The starting design is a 63-residue minibinder with three helices and no reliably modelled position on its target, pyridoxamine 5'-phosphate oxidase from Legionellaceae. All structures and binding changes here are computed, and none is confirmed by measurement.

Target: MPFELLNQWLNEEKEAGAPNPKQAVLSTATLQAIPHSRVVAIREISTEALLFFTQKGTRKVIELENNPRASLLFWFELKQRQVILEGFVERLSKVENERYWHTYPQTAQIRFTAYAPTSTQPIASKEVIENKKRQLKMEYGRKLLPFNPFYCGFRLKPTKFVFYALRSDELSDVTEYTWRDNQWYSQILSP

Starting design: GFFFDFFNDTNLVELKDLAEKQGVDFNDIDDDKIKEYLEDLLRRFPGDPELQAAARRIRRMIR

A model of the two together, with the target as the first chain:
């Protein structure tokens, strides 16, 4: 089962001391096949999907709403492994977004709220963001912040996994899993 | 850039859950005090290997 193998490799990378084992490169594309990539944090891996959260109005969100095709790359540097996933993205419901929002510590909620909706947009200085964070801390004290409507989640549902065990002194092991006929098929690929 | 603001949030959720199991209120941590809180958690709970690992992971990110 490819989700179990991904979780196994992720846990081994984490135990080896990786600081950010759940970060992955998300690739999206326009309908004209113009690709863009960025790092996202994978919040949860189930038996069917991977979850990540971001800000409404960013390029990745606009692209996924028009073209749900995406790929996700994990680079496990400590174990010299790579996993590439390909599949379709679905938006999480409002109720799901609210549930995950309330699991964050206040500092993460403040950070998100101070940047939204201005993430990647021009601002007069970094002091604008720092002032917003100070104002939010003063307003809420120790209380969690209410749900931010710019906070949104996505579910990547893979149809293909490629597991690369990269070796400097041996042939690399490459295993592909493809989803068809309601089951996973595996095969060994040439490195 | 904005990229760096998201990379710790998943680790922070894990640490929050582990610290709260030990009765520590994590929701009052400021960004500029995170190092102090990490060192305090490491001192107070040497017998909790999951908490130790989570705190050390975040500490390695903060230089």
């Amino acid at each position: 089962m490819p989700f179990e193998l991904l979780n196994q490799w992720l846990n081994e990378e984490k135990e080896a001391g990786a600081p950010n084992p759940k970060q992955a490169v998300l690739s999206t594309a326009t309908l004209q096949a113009i690709p863009h990539s960025r790092v996202v944090a994978i919040r949860e891996i189930s038996t069917e999907a991977l979850l990540f959260f971001t800000q409404k109005g960013t390029r990745k969100v606009i692209e996924l709403e028009n073209n749900p095709r995406a790929s996700l790359l994990f680079w496990f540097e400590l174990k010299q492994r790579q996993v590439i996933l390909e599949g379709f993205v679905e938006r999480l419901s409002k109720v799901e977004n609210e549930r995950y929002w309330h699991t964050y510590p206040q500092t993460a909620q403040i950070r998100f709220t101070a940047y939204a909706p201005t993430s990647t947009q021009p601002i007069a200085s970094k002091e604008v963001i720092e002032n917003k964070k100070r104002q939010l801390k003063m307003e809420y004290g120790r209380k969690l912040l209410p749900f931010n409507p710019f906070y949104c989640g996505f579910r990547l549902k893979p149809t293909k996994f490629v597991f690369y065990a990269l070796r400097s002194d041996e042939l690399s092991d490459v295993t592909e899993y493809t989803w068809r006929d309601n089951q996973w098929y595996s095969q060994i690929l040439s490195p | 850039g904005f990229f760096f603001d998201f990379f710790n949030d998943t680790n922070l959720v894990e640490l929050k859950d582990l610290a709260e199991k030990q009765g520590v209120d994590f929701n009052d941590i400021d960004d500029d005090k995170i190092k102090e809180y990490l060192e305090d958690l490491l001192r107070r709970f040497p017998g909790d290997p999951e908490l130790q690992a989570a705190a050390r992971r975040i500490r390695r990110m903060i230089r």

Mutations are in the binder, and the residues they contact are the target's. The parent sequence is the best design so far.

## Variant 1

Q: R59L+M61R changes helix 3, whose contacts are unknown. Is it predicted to at least match the parent sequence?

A: No, it falls short. It also lacks a dependable pose, so contacts cannot explain why.

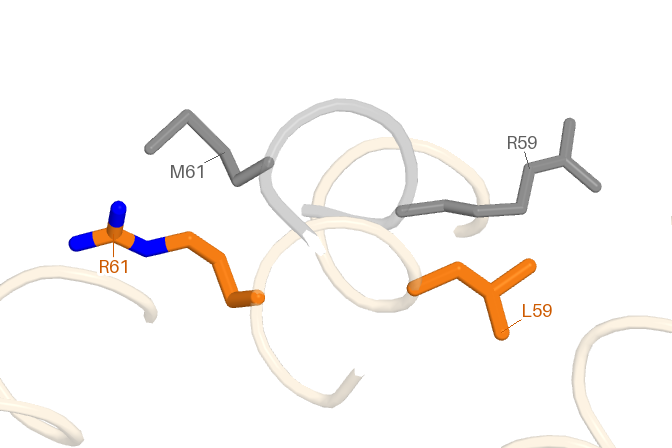
R59L+M61R, with the old binder overlaid on the new pose: old side chains are gray, new ones orange, and target residues (blue) too distant to appear. The close-ups each come from a single predicted structure, whose polar contacts are dashed; the text follows the consensus of the predictions, so the two can differ.

## Variant 2

Q: D9K reverses a charge in helix 1, with no known partner. Is it a predicted improvement?

A: No, a step backward. Placement stays uncertain, though the position may prefer an acid.

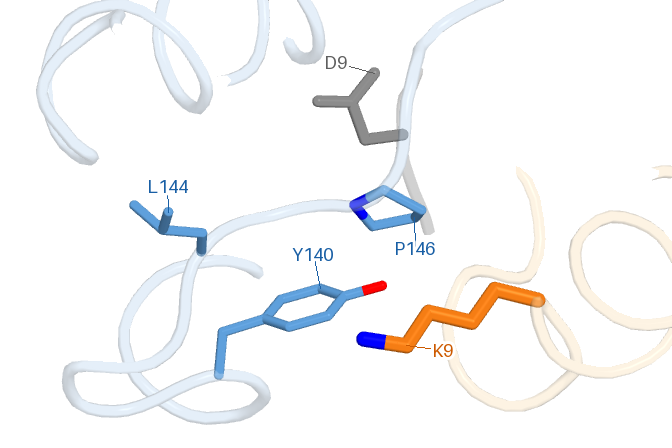
D9K near target Y140, L144 and P146, with the old binder overlaid on the new pose.

## Variant 3

Q: D5F makes a loop aspartate, contacts unknown, aromatic. How does predicted binding shift?

A: It shifts downward, with no settled pose to suggest a cause.

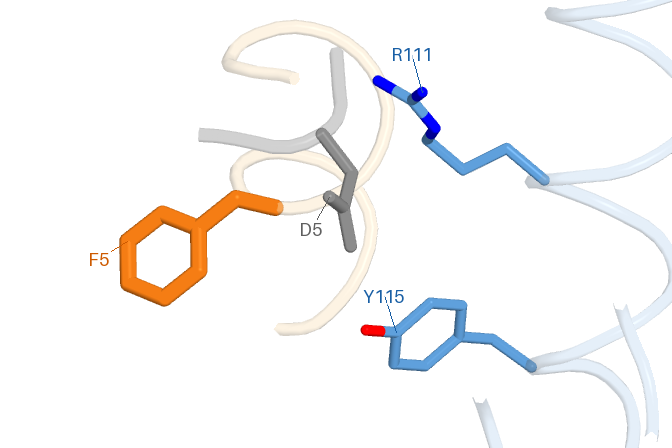
D5F with target R111 and Y115.

## Variant 4

Q: F7M+D31E removes a helix 1 ring and lengthens a loop acid, neither with known contacts. Is predicted binding up, down or flat?

A: Flat. Placement remains unresolved, and the parent sequence stays.

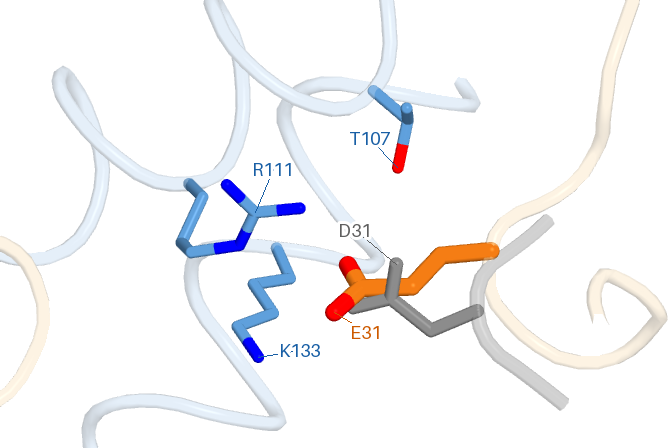
D31E with target T107, R111 and K133.

## Variant 5

Q: T10V swaps a hydroxyl for a methyl in helix 1, where contacts are unknown. Is it predicted to at least match the parent sequence?

A: Yes, it surpasses it and is carried forward. The binder now has a defined pose, with V10 against target A41 and R43. Valine probably suits alanine and arginine's hydrocarbon stem better than polar threonine does.

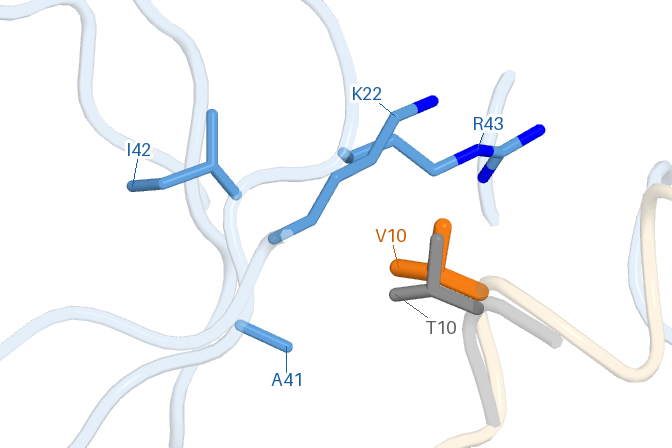
T10V with target A41 and R43.

## Variant 6

Q: D5L+R60S replaces a loop aspartate salt-bridged to target K60 and a helix 3 arginine grazing G17. Is it a predicted improvement?

A: No, a large step backward, and the pose becomes uncertain. Either mutation could be responsible.

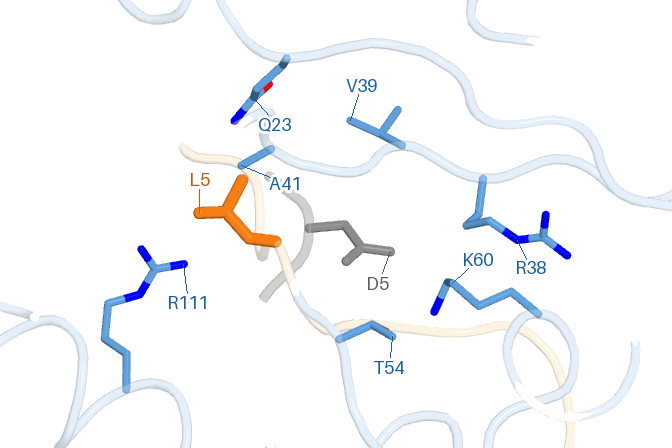
D5L with target residues including V39, K60 and R111.

## Variant 7

Q: F7N makes a helix 1 residue with no steady target contact polar. How does predicted binding shift?

A: Sharply downward, leaving no reliable pose. The contacts do not explain this.

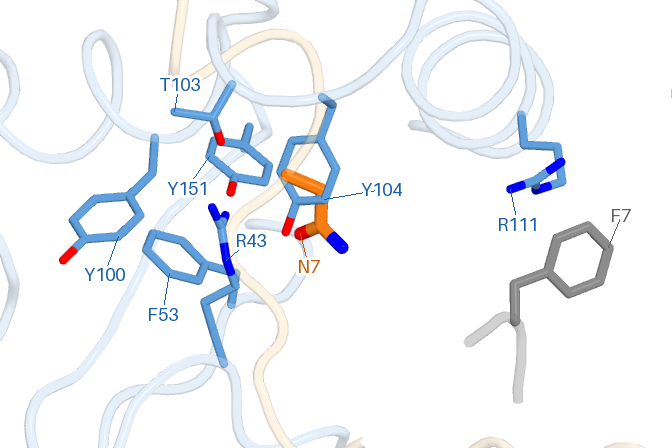
F7N overlaid on the earlier pose, near target R43, F53 and Y104.

## Variant 8

Q: G1Q+K16L+D31T+R57Y alters four sites. Terminal G1 grazes target T58 and K60. K16 in helix 1 hydrogen-bonds to the T103 backbone and rests on P105. Loop D31 hydrogen-bonds to T107 and salt-bridges R111. R57 in helix 3 lies against P19 and like-charged K14. Is predicted binding up, down or flat?

A: Far down, with no dependable pose. Lost polar contacts may contribute, but no mutation is isolated.

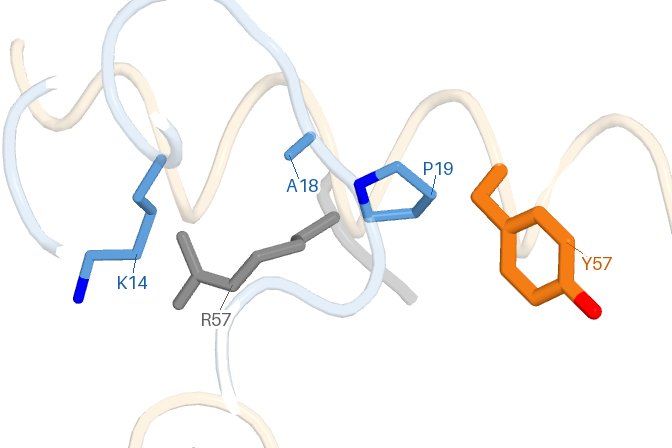
R57Y overlaid on the earlier pose, with target K14, A18 and P19.

## Variant 9

Q: D28Y+D31E changes two loop acids: D28 packs and pairs with target R142, and D31 bonds with T107 and R111. Is it predicted to at least match the parent sequence?

A: Yes, it far surpasses it, and both mutations are kept. Y28 lies against Q106, R142, K143 and L144 and hydrogen-bonds to the R142 backbone. E31 salt-bridges R111 and K133, and binder N27 gains a backbone-to-backbone hydrogen bond with Q106. A broad ring and a longer acid plausibly reach more of the target, though their contributions cannot be separated.

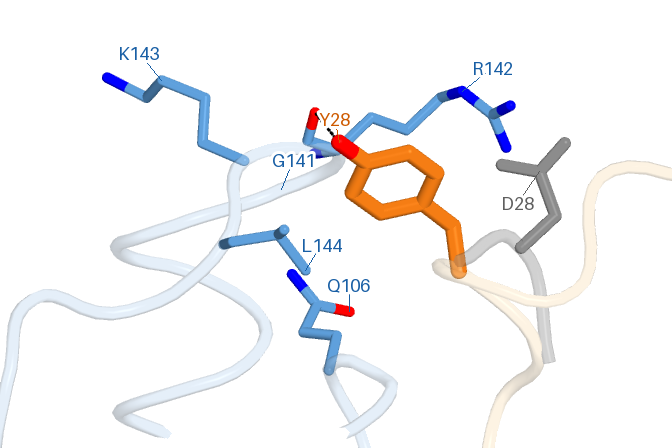
D28Y with target Q106, R142, K143 and L144.

## Variant 10

Q: F7N+N11L+F26M+A54V alters four sites. In helix 1, F7 now packs against target Q23, V39 and A41, while N11 hydrogen-bonds to N20 and the P19 backbone. Loop F26 grazes P105, and A54 in helix 3 has no steady contact. Is it a predicted improvement?

A: Yes, and all four carry forward. N7 meets V40 and A41, hydrogen-bonding to the A41 backbone, and L11 rests on N20. M26 still grazes P105, and V54 has no steady partner. Binder V13 gains packing with T103, and binder R57 a hydrogen bond to the P19 backbone. Since F7N alone fares badly in variant 7, its effect seems to depend on the surrounding sequence.

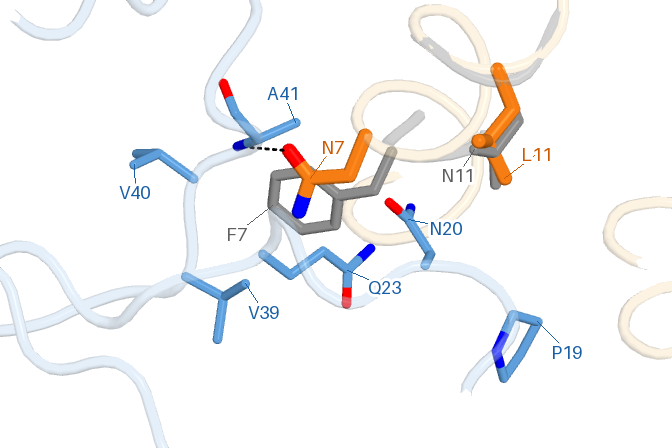
F7N+N11L with target N20, V40 and A41.

## Variant 11

Q: D9S shortens a helix 1 acid that touches target Y104 and A108 and salt-bridges R111. How does predicted binding shift?

A: Steeply downward, and the pose is no longer clear. Together with D9K, this suggests that R111 needs a negative partner here.

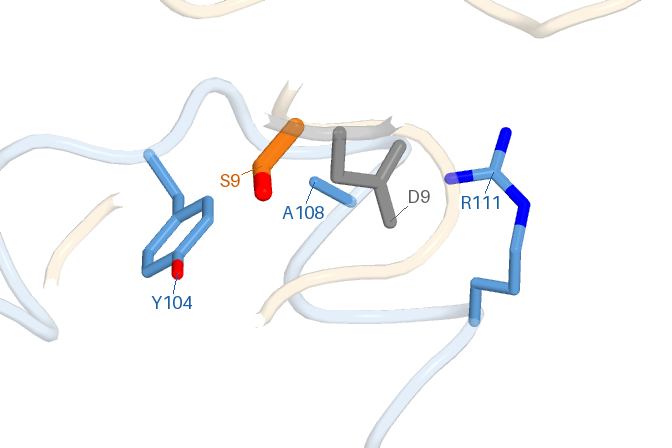
D9S overlaid on the earlier pose, with target Y104, A108 and R111.

## Variant 12

Q: N7F+M26F+Y28D+I34L reverts three residues and alters helix 2. N7 contacts target V40 and A41, M26 grazes P105, Y28 covers Q106 and R142 to L144, and I34 has no steady contact. Is predicted binding up, down or flat?

A: Far down. F7 meets Q23, F26 packs against P105, D28 pairs with R142, and L34 gains no partner. Binder L11, V13 and N27 lose their links to N20, T103 and Q106 respectively. Losing the tyrosine packing and N7's hydrogen bond may matter, but neither is tested alone.

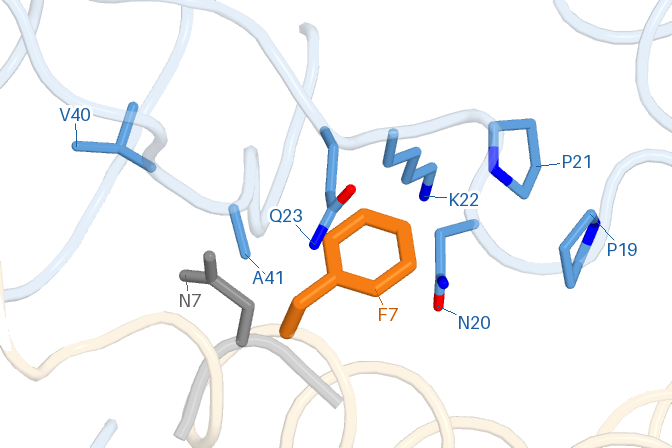
N7F with target Q23, V40 and A41.

## Variant 13

Q: R60E reverses a helix 3 charge that brushes target G17, A18 and P19. Is it predicted to at least match the parent sequence?

A: No, it falls far short and has no reliable pose. Such light contacts do not explain the drop, though charge may matter.

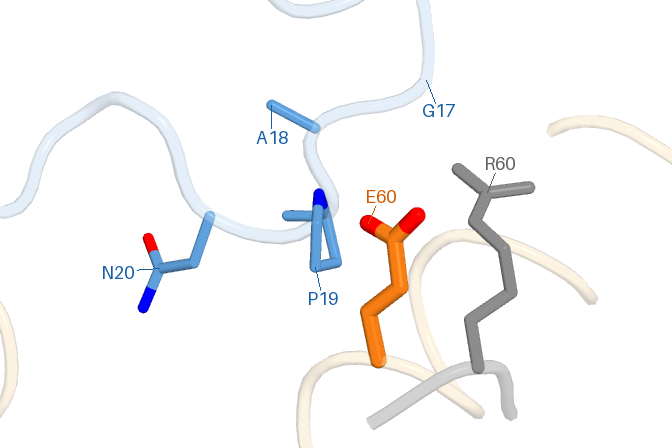
R60E overlaid on the earlier pose, with target G17 to N20.

## Variant 14

Q: V13M lengthens a helix 1 residue nestled against target R43, T103 and Y104. Is it a predicted improvement?

A: No, a large step backward. M13 keeps those neighbors and binder E14 gains a salt bridge to target K14, but binder N7 loses A41 and binder D9 loses A108. The longer side chain probably nudges the helix out of place.

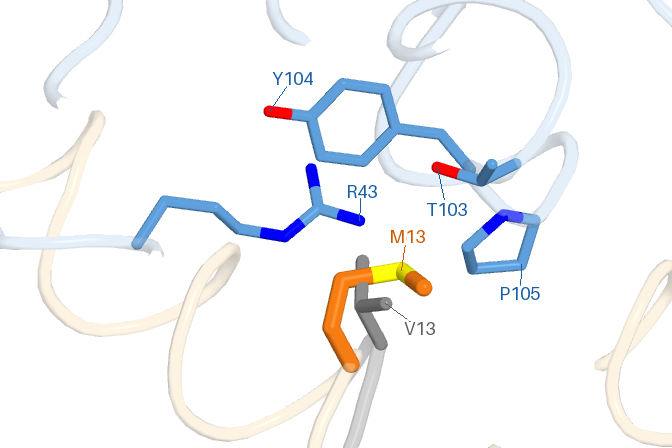
V13M with target R43, T103 and Y104.

## Variant 15

Q: A53S adds a hydroxyl at a helix 3 site with no steady target contact. How does predicted binding shift?

A: It shifts upward, and A53S joins the parent sequence. S53 has no steady partner either, so the contacts leave the gain unexplained.

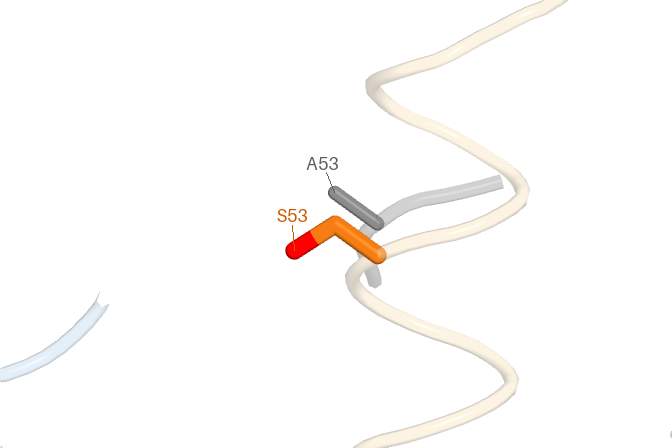
A53S, with no target residue close enough to draw.

## Variant 16

Q: F4N+L11F+N27R+Y28F alters L11 in helix 1, which touches target N20, and three loop residues. F4 rests on R111, N27 contacts Q106 and L144, and Y28 spans Q106 and R142 to L144. Is predicted binding up, down or flat?

A: Far down, with placement uncertain. Lost packing, added bulk or the missing tyrosine hydroxyl could each contribute.

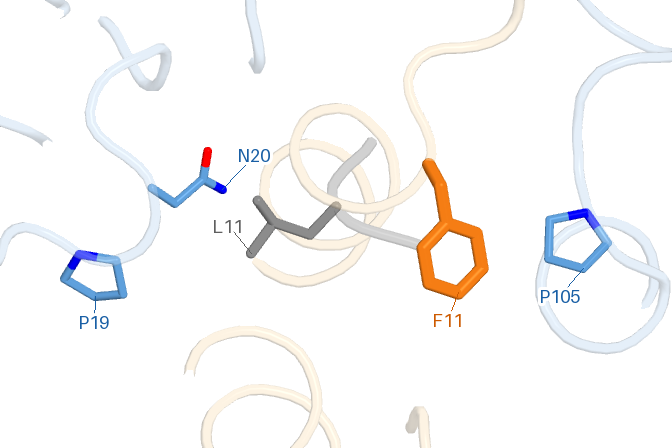
L11F overlaid on the earlier pose, with target P19, N20 and P105.

## Variant 17

Q: N8L+N27F makes two asparagines hydrophobic. N8 in helix 1 hydrogen-bonds to target N20 and Q23, while loop N27 touches L144 and pairs backbones with Q106. Is it predicted to at least match the parent sequence?

A: No, it falls far short. F27 keeps both contacts and adds P105 and K143, binder F3 gains V39, and binder D5 packs against R111 and Y115. However, L8 only grazes R111, and binder N7 loses V40 and its hydrogen bonds to the V39 and A41 backbones. The added packing apparently cannot replace this polar network.

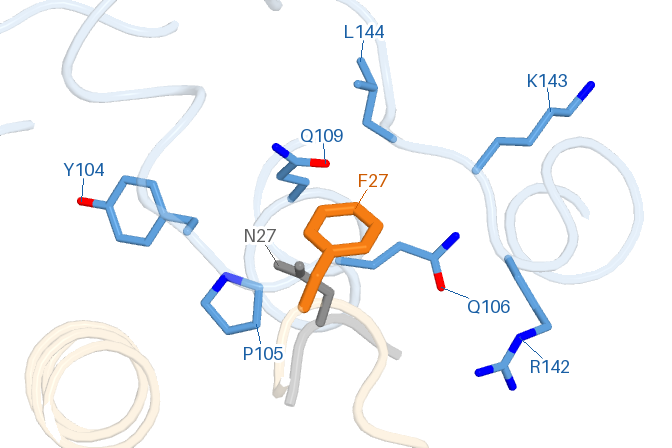
N27F with target P105, Q106, K143 and L144.

## Variant 18

Q: D5G removes a loop side chain that now only brushes target R111. Is it a predicted improvement?

A: No, it is roughly equal and is not kept. G5 still brushes R111, and binder R60 gains packing with G17. The aspartate seems dispensable in this parent sequence.

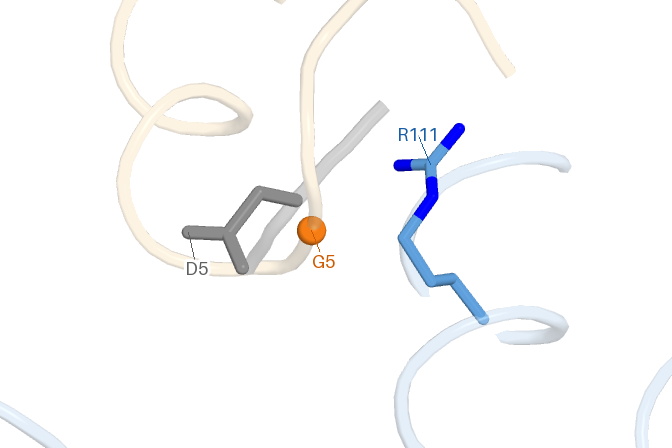
D5G with target R111.

## What the predictions favor

The best design is variant 15, which carries F7N+T10V+N11L+F26M+D28Y+D31E+A53S+A54V. It has a confidently modelled interface and is predicted to bind far better than the start.

Final design: GFFFDFNNDVLLVELKDLAEKQGVDMNYIDEDKIKEYLEDLLRRFPGDPELQSVARRIRRMIR

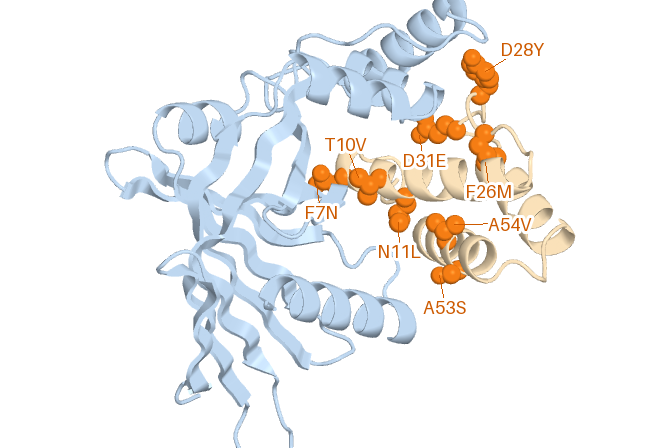
The final complex, with the target pale blue, the binder pale orange and the mutated side chains as orange spheres.

The predictions favor a helix 1 that combines close packing with specific polar bonds. Compact, nonpolar V10 and V13 meet target R43, and aromatic F6 lies against target F53, F112 and Y151. The N7 amide bonds to the target backbone at V39 and A41, N8 bonds to target N20 and Q23, and acidic D9 pairs with target R111.

In the following loop, the favored pair is a tyrosine at 28, against target Q106 and R142 to L144, and a glutamate at 31, reaching target R111 and K133. Binder D30 adds a salt bridge to K137, while binder R57, R60 and M61 line the target's G17 to N20 loop. Serine at 53 is favored without an evident contact.

The predictions argue against removing the acid at 9, lengthening V13 to methionine or making position 60 acidic. Less certainly, since those mutations come in combinations, they also disfavor giving up Y28 or trading the established hydrogen bonds of N7 and N8 for hydrophobic bulk.